Researcher: The surface this binder covers is mostly helical, with an exposed strand at one end. It belongs to a Pseudomonadota protein containing a Type ISP restriction-modification enzyme LLaBIII C-terminal specificity domain.

The target sequence is: MFYYVYGLLHSKDYRARYADNLCKELPRIPCVKSAEDFWMFVTAGRELGNLHVNYESVEPYPVTFKKGDPKLTDIPNPEKFYYVTEMKFAGNGKEKNKTTVIYNSNITITDIPKEAYEYIVNGKPALEWVMGRQCVKTDKKSGIVNDANCYAVETIGNPAYPLELFQRVITVSLETMKIVKNLPNLELRETEETS

The starting minibinder, 93 residues long, is: GAEAQVEEVKAENEAIVNALIAKADDPDAEEDEKELKDALDDFIDALRKWLTTTDPSEESSLLAEALLKFLEFEHKLFEFIFKHHPVHRHHRQ

Modelled complex:
């Protein structure tokens, strides 16, 4: 039951019909017509739940490195090589190329599947939420610095963690959309019954 | 029976929420943390009403309410995960 509802929330048919109401209240719950389709939604719900709760442990997506491939680059100082202050899309300000991301001055990744940006969470791609967190940001009012690199080095022990996390959320986004796109279409039950 | 199912769902999701809040360790997330906990409480309340009702005429509407509150909770949970991913905070002079 619990995971059935989870699969319904992320089903393609449900999102297309109720996208504007997703952040408030949903007007209806779709009705599943067969036991086979019910099992598909339960299985999808379980898979999506595990995927999202454990997103830091999924396999990193094998991106293409336009610049700074770690496997082909001598890295005497990993903390400097992977240091990230702000990730940016390639292209001009009006025409961004989201398939190419400038991670820092040393690293540029490309061939990011456009499908990875189709997974929307609260009006914004999940991948872009994560991208925005891999930064160094100072709050001028308080003087407090939020620093993804310090977390990567001091807490995780891996200077590459912000890059790898971005690659993992590509995987999460692709697998989420793959699961959602494979769900069967639903028939909606009317909630306004006039008897 | 039904109360045991509700308590199991509650305990499982409270553990997840509390672990994520502790991991974020983000003083700026206080409102989002409260909204997430409130959404979980609302879902558990609606789930309990649905699973314990003895009135067949209310069963469909209580299920619909439980599903709506569940969807709201899951939205808040995923939003929190991606919005409040941990960073190291420090004061620089």
């Amino acid at each position: 039951m619990f995971y059935y509802v989870y699969g319904l929330l992320h089903s393609k048919d449900y999102r297309a019909r109720y996208a504007d109401n997703l952040c408030k209240e949903l007007p209806r719950i779709p009705c599943v017509k067969s036991a086979e389709d019910f099992w598909m939604f339960v299985t999808a719900g379980r898979e999506l739940g595990n995927l999202h709760v454990n997103y830091e442990s999924v396999e990193p997506y094998p991106v293409t490195f336009k610049k700074g491939d770690p496997k082909l680059t001598d890295i005497p100082n990993p903390e400097k090589f992977y240091y990230v202050t702000e990730m940016k899309f390639a292209g001009n300000g009006k025409e961004k190329n989201k398939t190419t991301v400038i991670y820092n001055s040393n690293i540029t990744i490309t061939d990011i599947p456009k499908e990875a940006y189709e997974y929307i969470v609260n009006g914004k791609p999940a991948l872009e939420w994560v991208m925005g967190r891999q930064c160094v940001k100072t709050d001028k009012k308080s003087g407090i610095v939020n620093d993804a690199n310090c977390y990567a080095v001091e807490t995780i022990g891996n200077p590459a963690y912000p890059l790898e996390l971005f690659q993992r959320v590509i995987t999460v986004s692709l697998e989420t959309m793959k699961i959602v796109k494979n769900l069967p279409n639903l028939e909606l039950r009317e909630t306004e019954e006039t008897s | 029976g039904a109360e045991a199912q509700v308590e199991e769902v509650k305990a499982e999701n409270e553990a997840i929420v509390n672990a994520l809040i502790a991991k974020a360790d983000d003083p700026d997330a206080e409102e989002d943390e409260k909204e997430l906990k409130d959404a979980l409480d609302d879902f558990i309340d609606a789930l309990r009403k649905w699973l314990t009702t003895t009135d067949p005429s209310e069963e469909s509407s209580l299920l619909a309410e439980a599903l709506l509150k569940f969807l709201e909770f899951e939205h808040k949970l995923f939003e929190f995960i991606f919005k409040h991913h941990p960073v190291h905070r420090h004061h620089r002079q």

How do they meet?

Modeller: Every structure and binding outcome here is predicted, not measured. The binder's third helix lays L67, F70, L71, F78 and F82 against the target, and its tail pairs with the backbone of target V145 and D147.

Researcher: Does L68→I/E79→S make this binder stickier?

Modeller: No, it is predicted to be about equally sticky, so the start remains the baseline. In the third helix, I68 loses leucine's contact with target L26, while S79 still touches target N122 without glutamate's hydrogen bond. Neither lost interaction seems essential here.

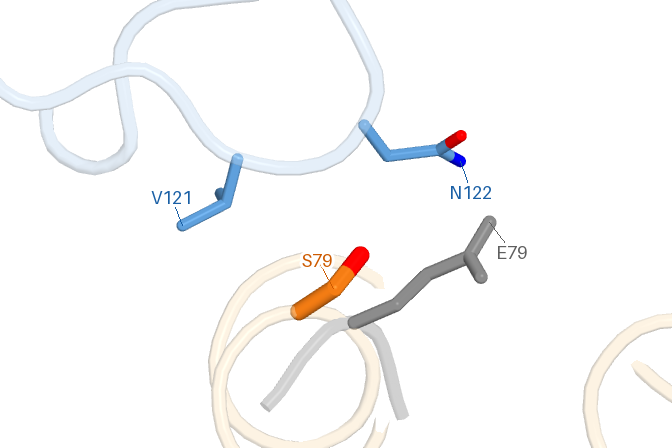
E79→S beside target V121 and N122, with the old side chain gray, the new one orange and target residues blue. Dashes in these pictures mark polar contacts in a single prediction; the discussion ignores those that don't recur across predictions.

Researcher: What happens to binding with F78→E/H85→L?

Modeller: Predicted binding improves greatly, and both edits enter the baseline. Binder position 78 leaves target Y6, H10 and H52 to hydrogen-bond with Y119 and touch V121. In the following loop, L85 loses histidine's hydrogen bond to target Y55 but rests against Y55, V130 and R133. Leucine plausibly suits that largely nonpolar patch, though neither edit is tested alone.

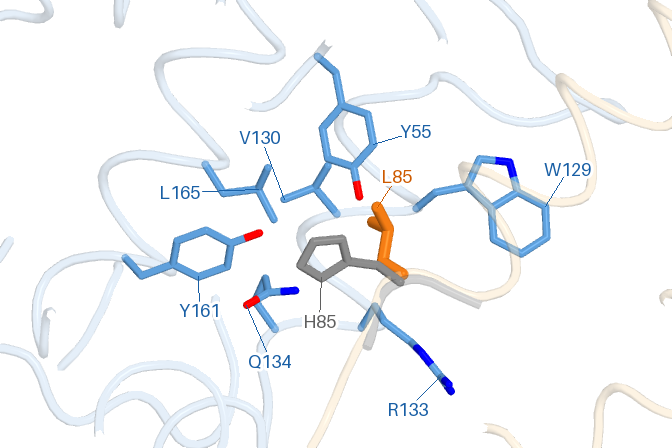
H85→L among target Y55, V130, R133 and L165.

Researcher: Were the binder to carry L68→A/E74→R, how would it fare?

Modeller: Likely on par with the baseline, which stays. A68 touches target P27 instead of L26, and R74 adds a hydrogen bond to target Y6, which glutamate already contacts. The extra bond brings no evident net gain.

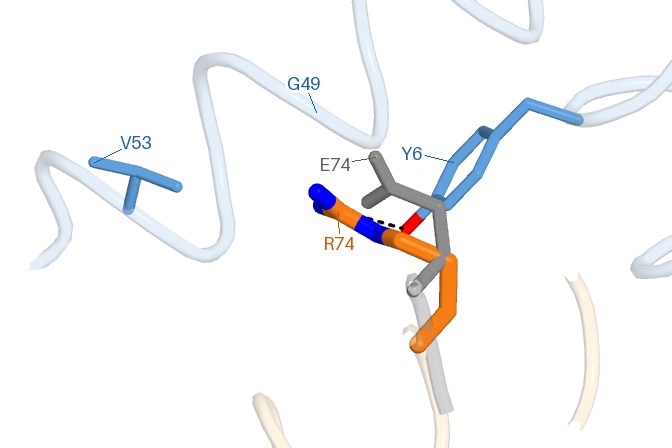
E74→R near target Y6, G49 and V53.

Researcher: Would you expect K23→M/L71→M to loosen the hold?

Modeller: Yes, the predicted hold loosens sharply, so both are dropped. K23, in the first helix, forms a salt bridge with target E56, and L71 sits against target V5 and L9. Methionine cannot make that bridge, but the variant has no reliable placement, leaving the cause uncertain.

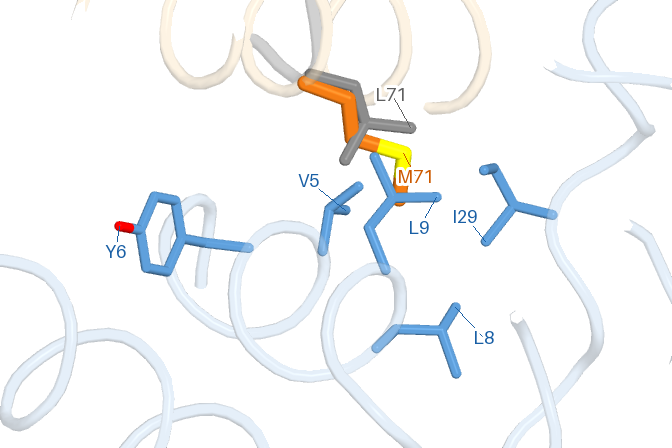
L71→M laid onto the earlier design's pose, near target V5, L9 and I29.

Researcher: Does F43→R/V87→S make it stickier?

Modeller: No, far less sticky in the prediction, and the baseline stands. F43, in the second helix, has no lasting target contact, while loop residue V87 nestles against target R133, N146, D147 and A148. Arginine might disturb the binder's fold, or serine weaken that packing; the modelled complex is too uncertain to tell.

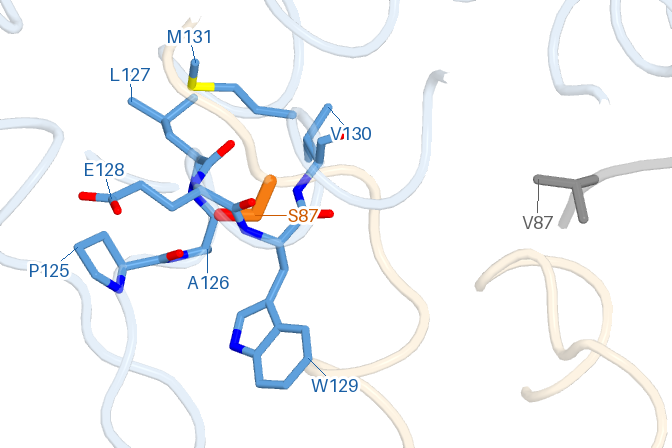
V87→S laid onto the earlier design's pose, with target A126, W129 and V130.

Researcher: What happens if we go with E72→P/E78→F?

Modeller: Computed binding improves, and both carry forward. The binder shifts, and the restored F78 lies against target L48, G49 and H52, replacing glutamate's contacts with Y119 and V121. Binder position 72 makes no consistent contact before or after, but proline could bend the third helix, so either edit may matter.

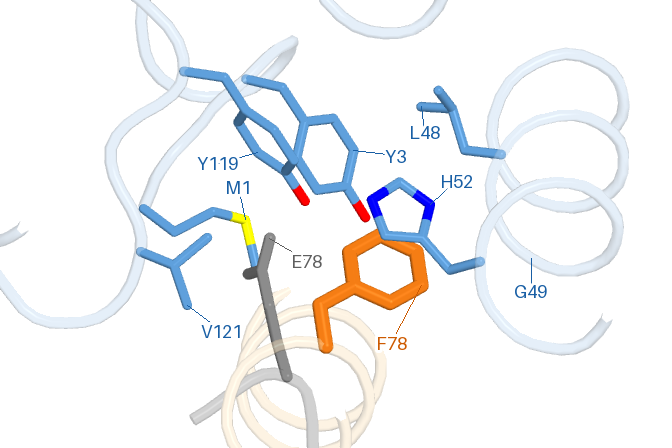
E78→F with target L48, G49, H52, Y119 and V121.

Researcher: How would F78→L/V87→T fare against that baseline?

Modeller: Likely far worse, so neither stays. L78 keeps only target H52. T87 gains hydrogen bonds to the backbone of target D147 and A148 but loses valine's packing against R133 and A148. My inference is that the new bonds cannot repay the packing lost across both sites.

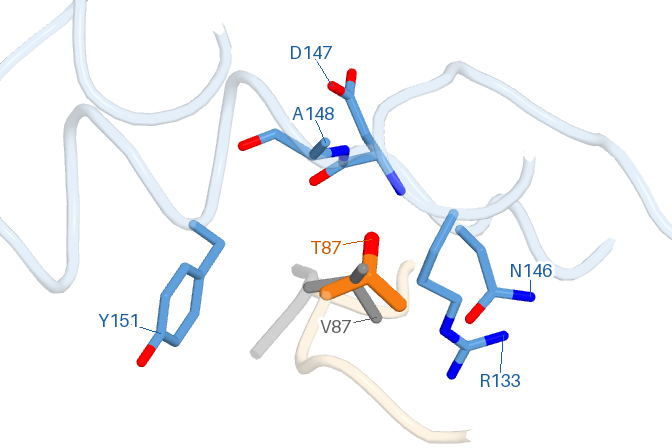
V87→T beside target R133, N146, D147 and A148.

Researcher: Would you expect L20→A/L63→M to loosen the hold?

Modeller: No, the modelled hold tightens, making this the baseline. Neither leucine steadily touches the target. Now A20, in the first helix, grazes target V53, and M63, in the third, reaches target V32, S34, A35 and F38. The pose shifts, bringing binder Q5 and V9 onto target W39. Flexible methionine may fit its patch while the smaller alanine lets the helices settle, but their effects aren't separated.

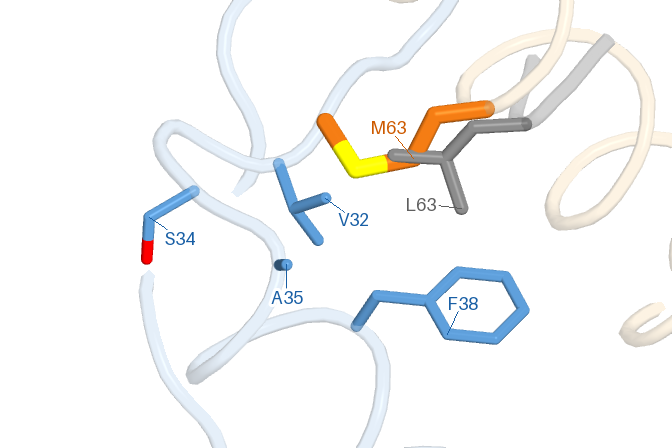
L63→M beside target V32, S34, A35 and F38.

Researcher: Is it stickier with E79→N/H84→D?

Modeller: No, it is predicted to be much less sticky, and both are discarded. In the baseline's third helix, E79 hydrogen-bonds to target N122 and H84 only brushes target R133. The variant has no dependable pose, so contacts cannot explain the drop.

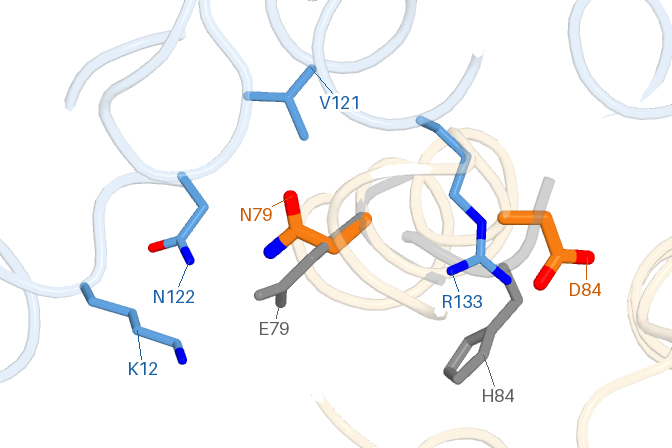
E79→N/H84→D laid onto the earlier design's pose, near target N122 and R133.

Researcher: What happens to binding with L47→Y/F78→E?

Modeller: Predicted binding gets weaker, and the baseline holds. In the second helix, Y47 keeps target F38 but loses W39, which binder W50 and L51 also release. E78 trades target L48 for a hydrogen bond to Y119. Glutamate here also appears in an improving round, so I can't blame it alone; disturbed packing around target W39 may contribute.

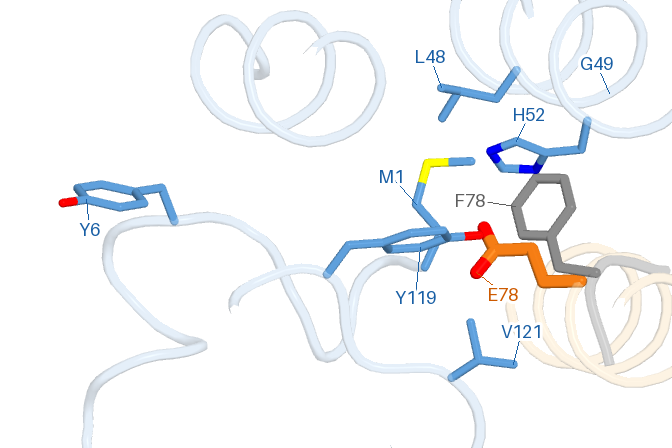
F78→E near target L48, H52 and Y119.

Researcher: Were it to carry Q5→N/I16→T, how would it compare?

Modeller: Likely on par, so the baseline is unchanged. The shorter N5 loses target W39, and T16 keeps target G49 but leaves R46 and N50. These first-helix contacts appear dispensable.

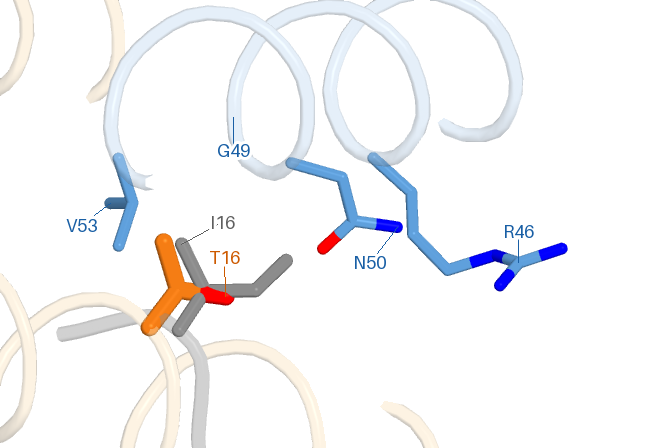
I16→T beside target R46, G49 and N50.

Researcher: Would W50→F/T54→S loosen the hold?

Modeller: No, the expected hold is about the same, and neither is adopted. Tryptophan covers target A35, F38 and W39, whereas F50 touches just F38, so a smaller ring may suffice. Binder loop position 54 has no stable target contact either way.

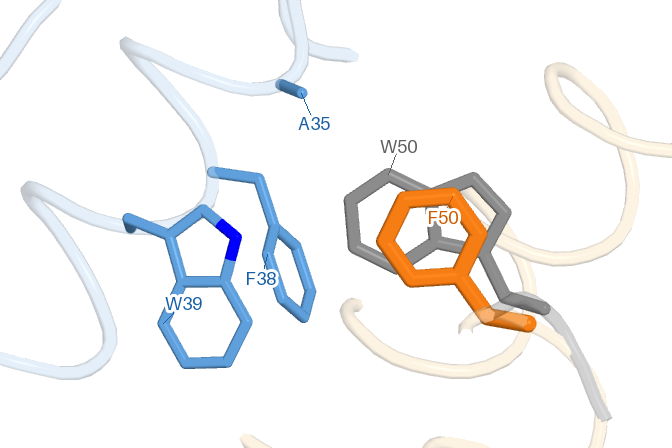
W50→F beside target A35, F38 and W39.

Researcher: Does S60→A/H75→E make it stickier?

Modeller: No, about equally sticky by prediction, so we keep the baseline. In the third helix, A60 loses a faint contact with target R189. H75 touches target H10 and N122 and hydrogen-bonds to R15, while E75 merely skims N122. Binder E79 gains contact with target W129, which might compensate.

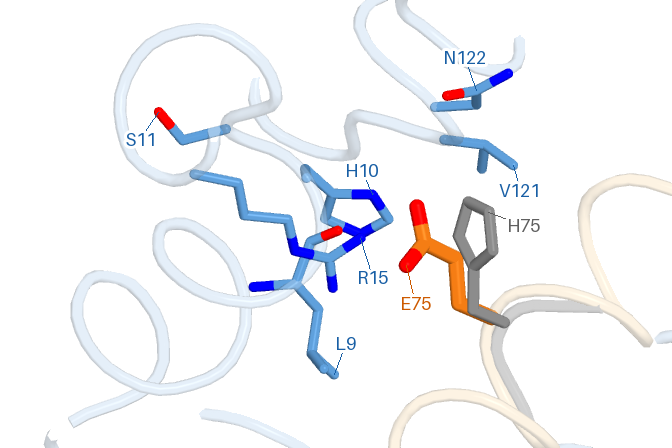
H75→E near target H10, R15 and N122.

Researcher: What happens if we go with E74→Q/H75→Q?

Modeller: Computed binding is roughly unchanged, and neither carries forward. Q74 retains target G45 and adds Y6, while Q75 exchanges histidine's contacts for a light touch on target Y4 and V5. Again, that histidine looks replaceable.

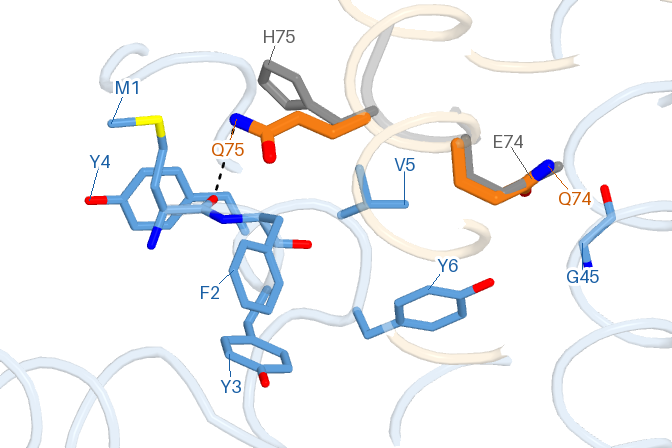
E74→Q/H75→Q with target Y4, V5, Y6 and G45.

Researcher: How would a binder carrying H75→F/E79→S fare?

Modeller: Likely worse than the baseline, which remains. F75 contacts target H10, R15 and N122 but cannot keep the hydrogen bond to R15. S79 still hydrogen-bonds to target N122, with less packing. Elsewhere, binder D26 loses its salt bridge and L85 its backbone hydrogen bond to target R133. Since other rounds tolerate S79 or the loss of H75, these indirect changes may matter more.

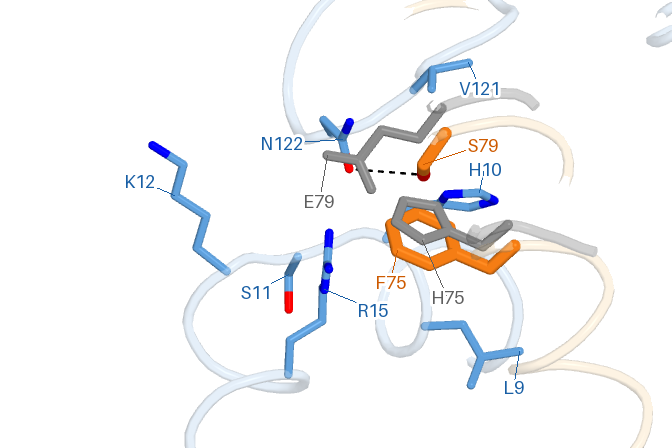
H75→F/E79→S near target H10, R15 and N122.

Researcher: Would you expect Q5→V/H88→L to loosen the hold?

Modeller: Yes, the predicted hold loosens greatly, and both are rejected. V5 touches target W39 as glutamine does. In the tail, H88 pairs with the backbone of target D147, lies against C150 and Y151, and hydrogen-bonds to E154 and T155. L88 only grazes target R133, and the pose shifts. Losing histidine's polar bonds may unseat the strand, though that edit isn't isolated.

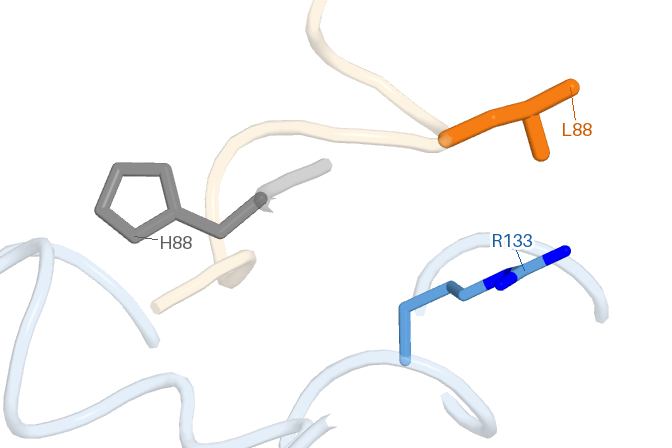
H88→L near target R133, with the old binder laid onto the new pose.

Researcher: Which design comes out best overall?

Modeller: The one carrying L20→A/L63→M/E72→P/H85→L, with F78 as at the start. It is predicted to bind far better than the starting design, with a confidently modelled interface.

Its sequence is: GAEAQVEEVKAENEAIVNAAIAKADDPDAEEDEKELKDALDDFIDALRKWLTTTDPSEESSLMAEALLKFLPFEHKLFEFIFKHLPVHRHHRQ

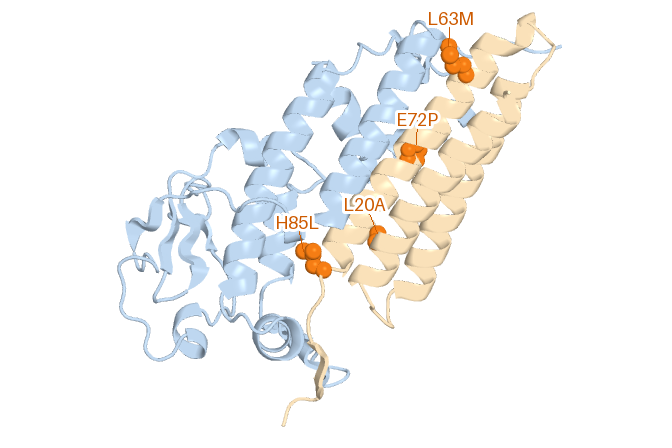
The whole final complex, with the target pale blue, the binder pale orange and side chains that differ from the start as orange spheres.

Researcher: So what does this target want from a binder?

Modeller: The predictions favor broad nonpolar packing joined to a paired strand. Binder L47, M63 and an aromatic at 50 cover the patch around target F38 and W39. Binder F78 meets target L48 and H52, F82 reaches target W129 and V130, and L85 meets target Y55. In the tail, they favor valine at 87 and a hydrogen-bonding histidine at 88, with backbone pairing along target G143, V145 and D147. Binder K23 and D26 supply charges complementary to target E56 and R133.

Binder positions 5, 16, 68, 74 and 75 tolerate some substitutions. With the caution that every edit comes paired, the predictions argue against polar replacements for V87, leucine at 88, and the combinations K23→M/L71→M and E79→N/H84→D.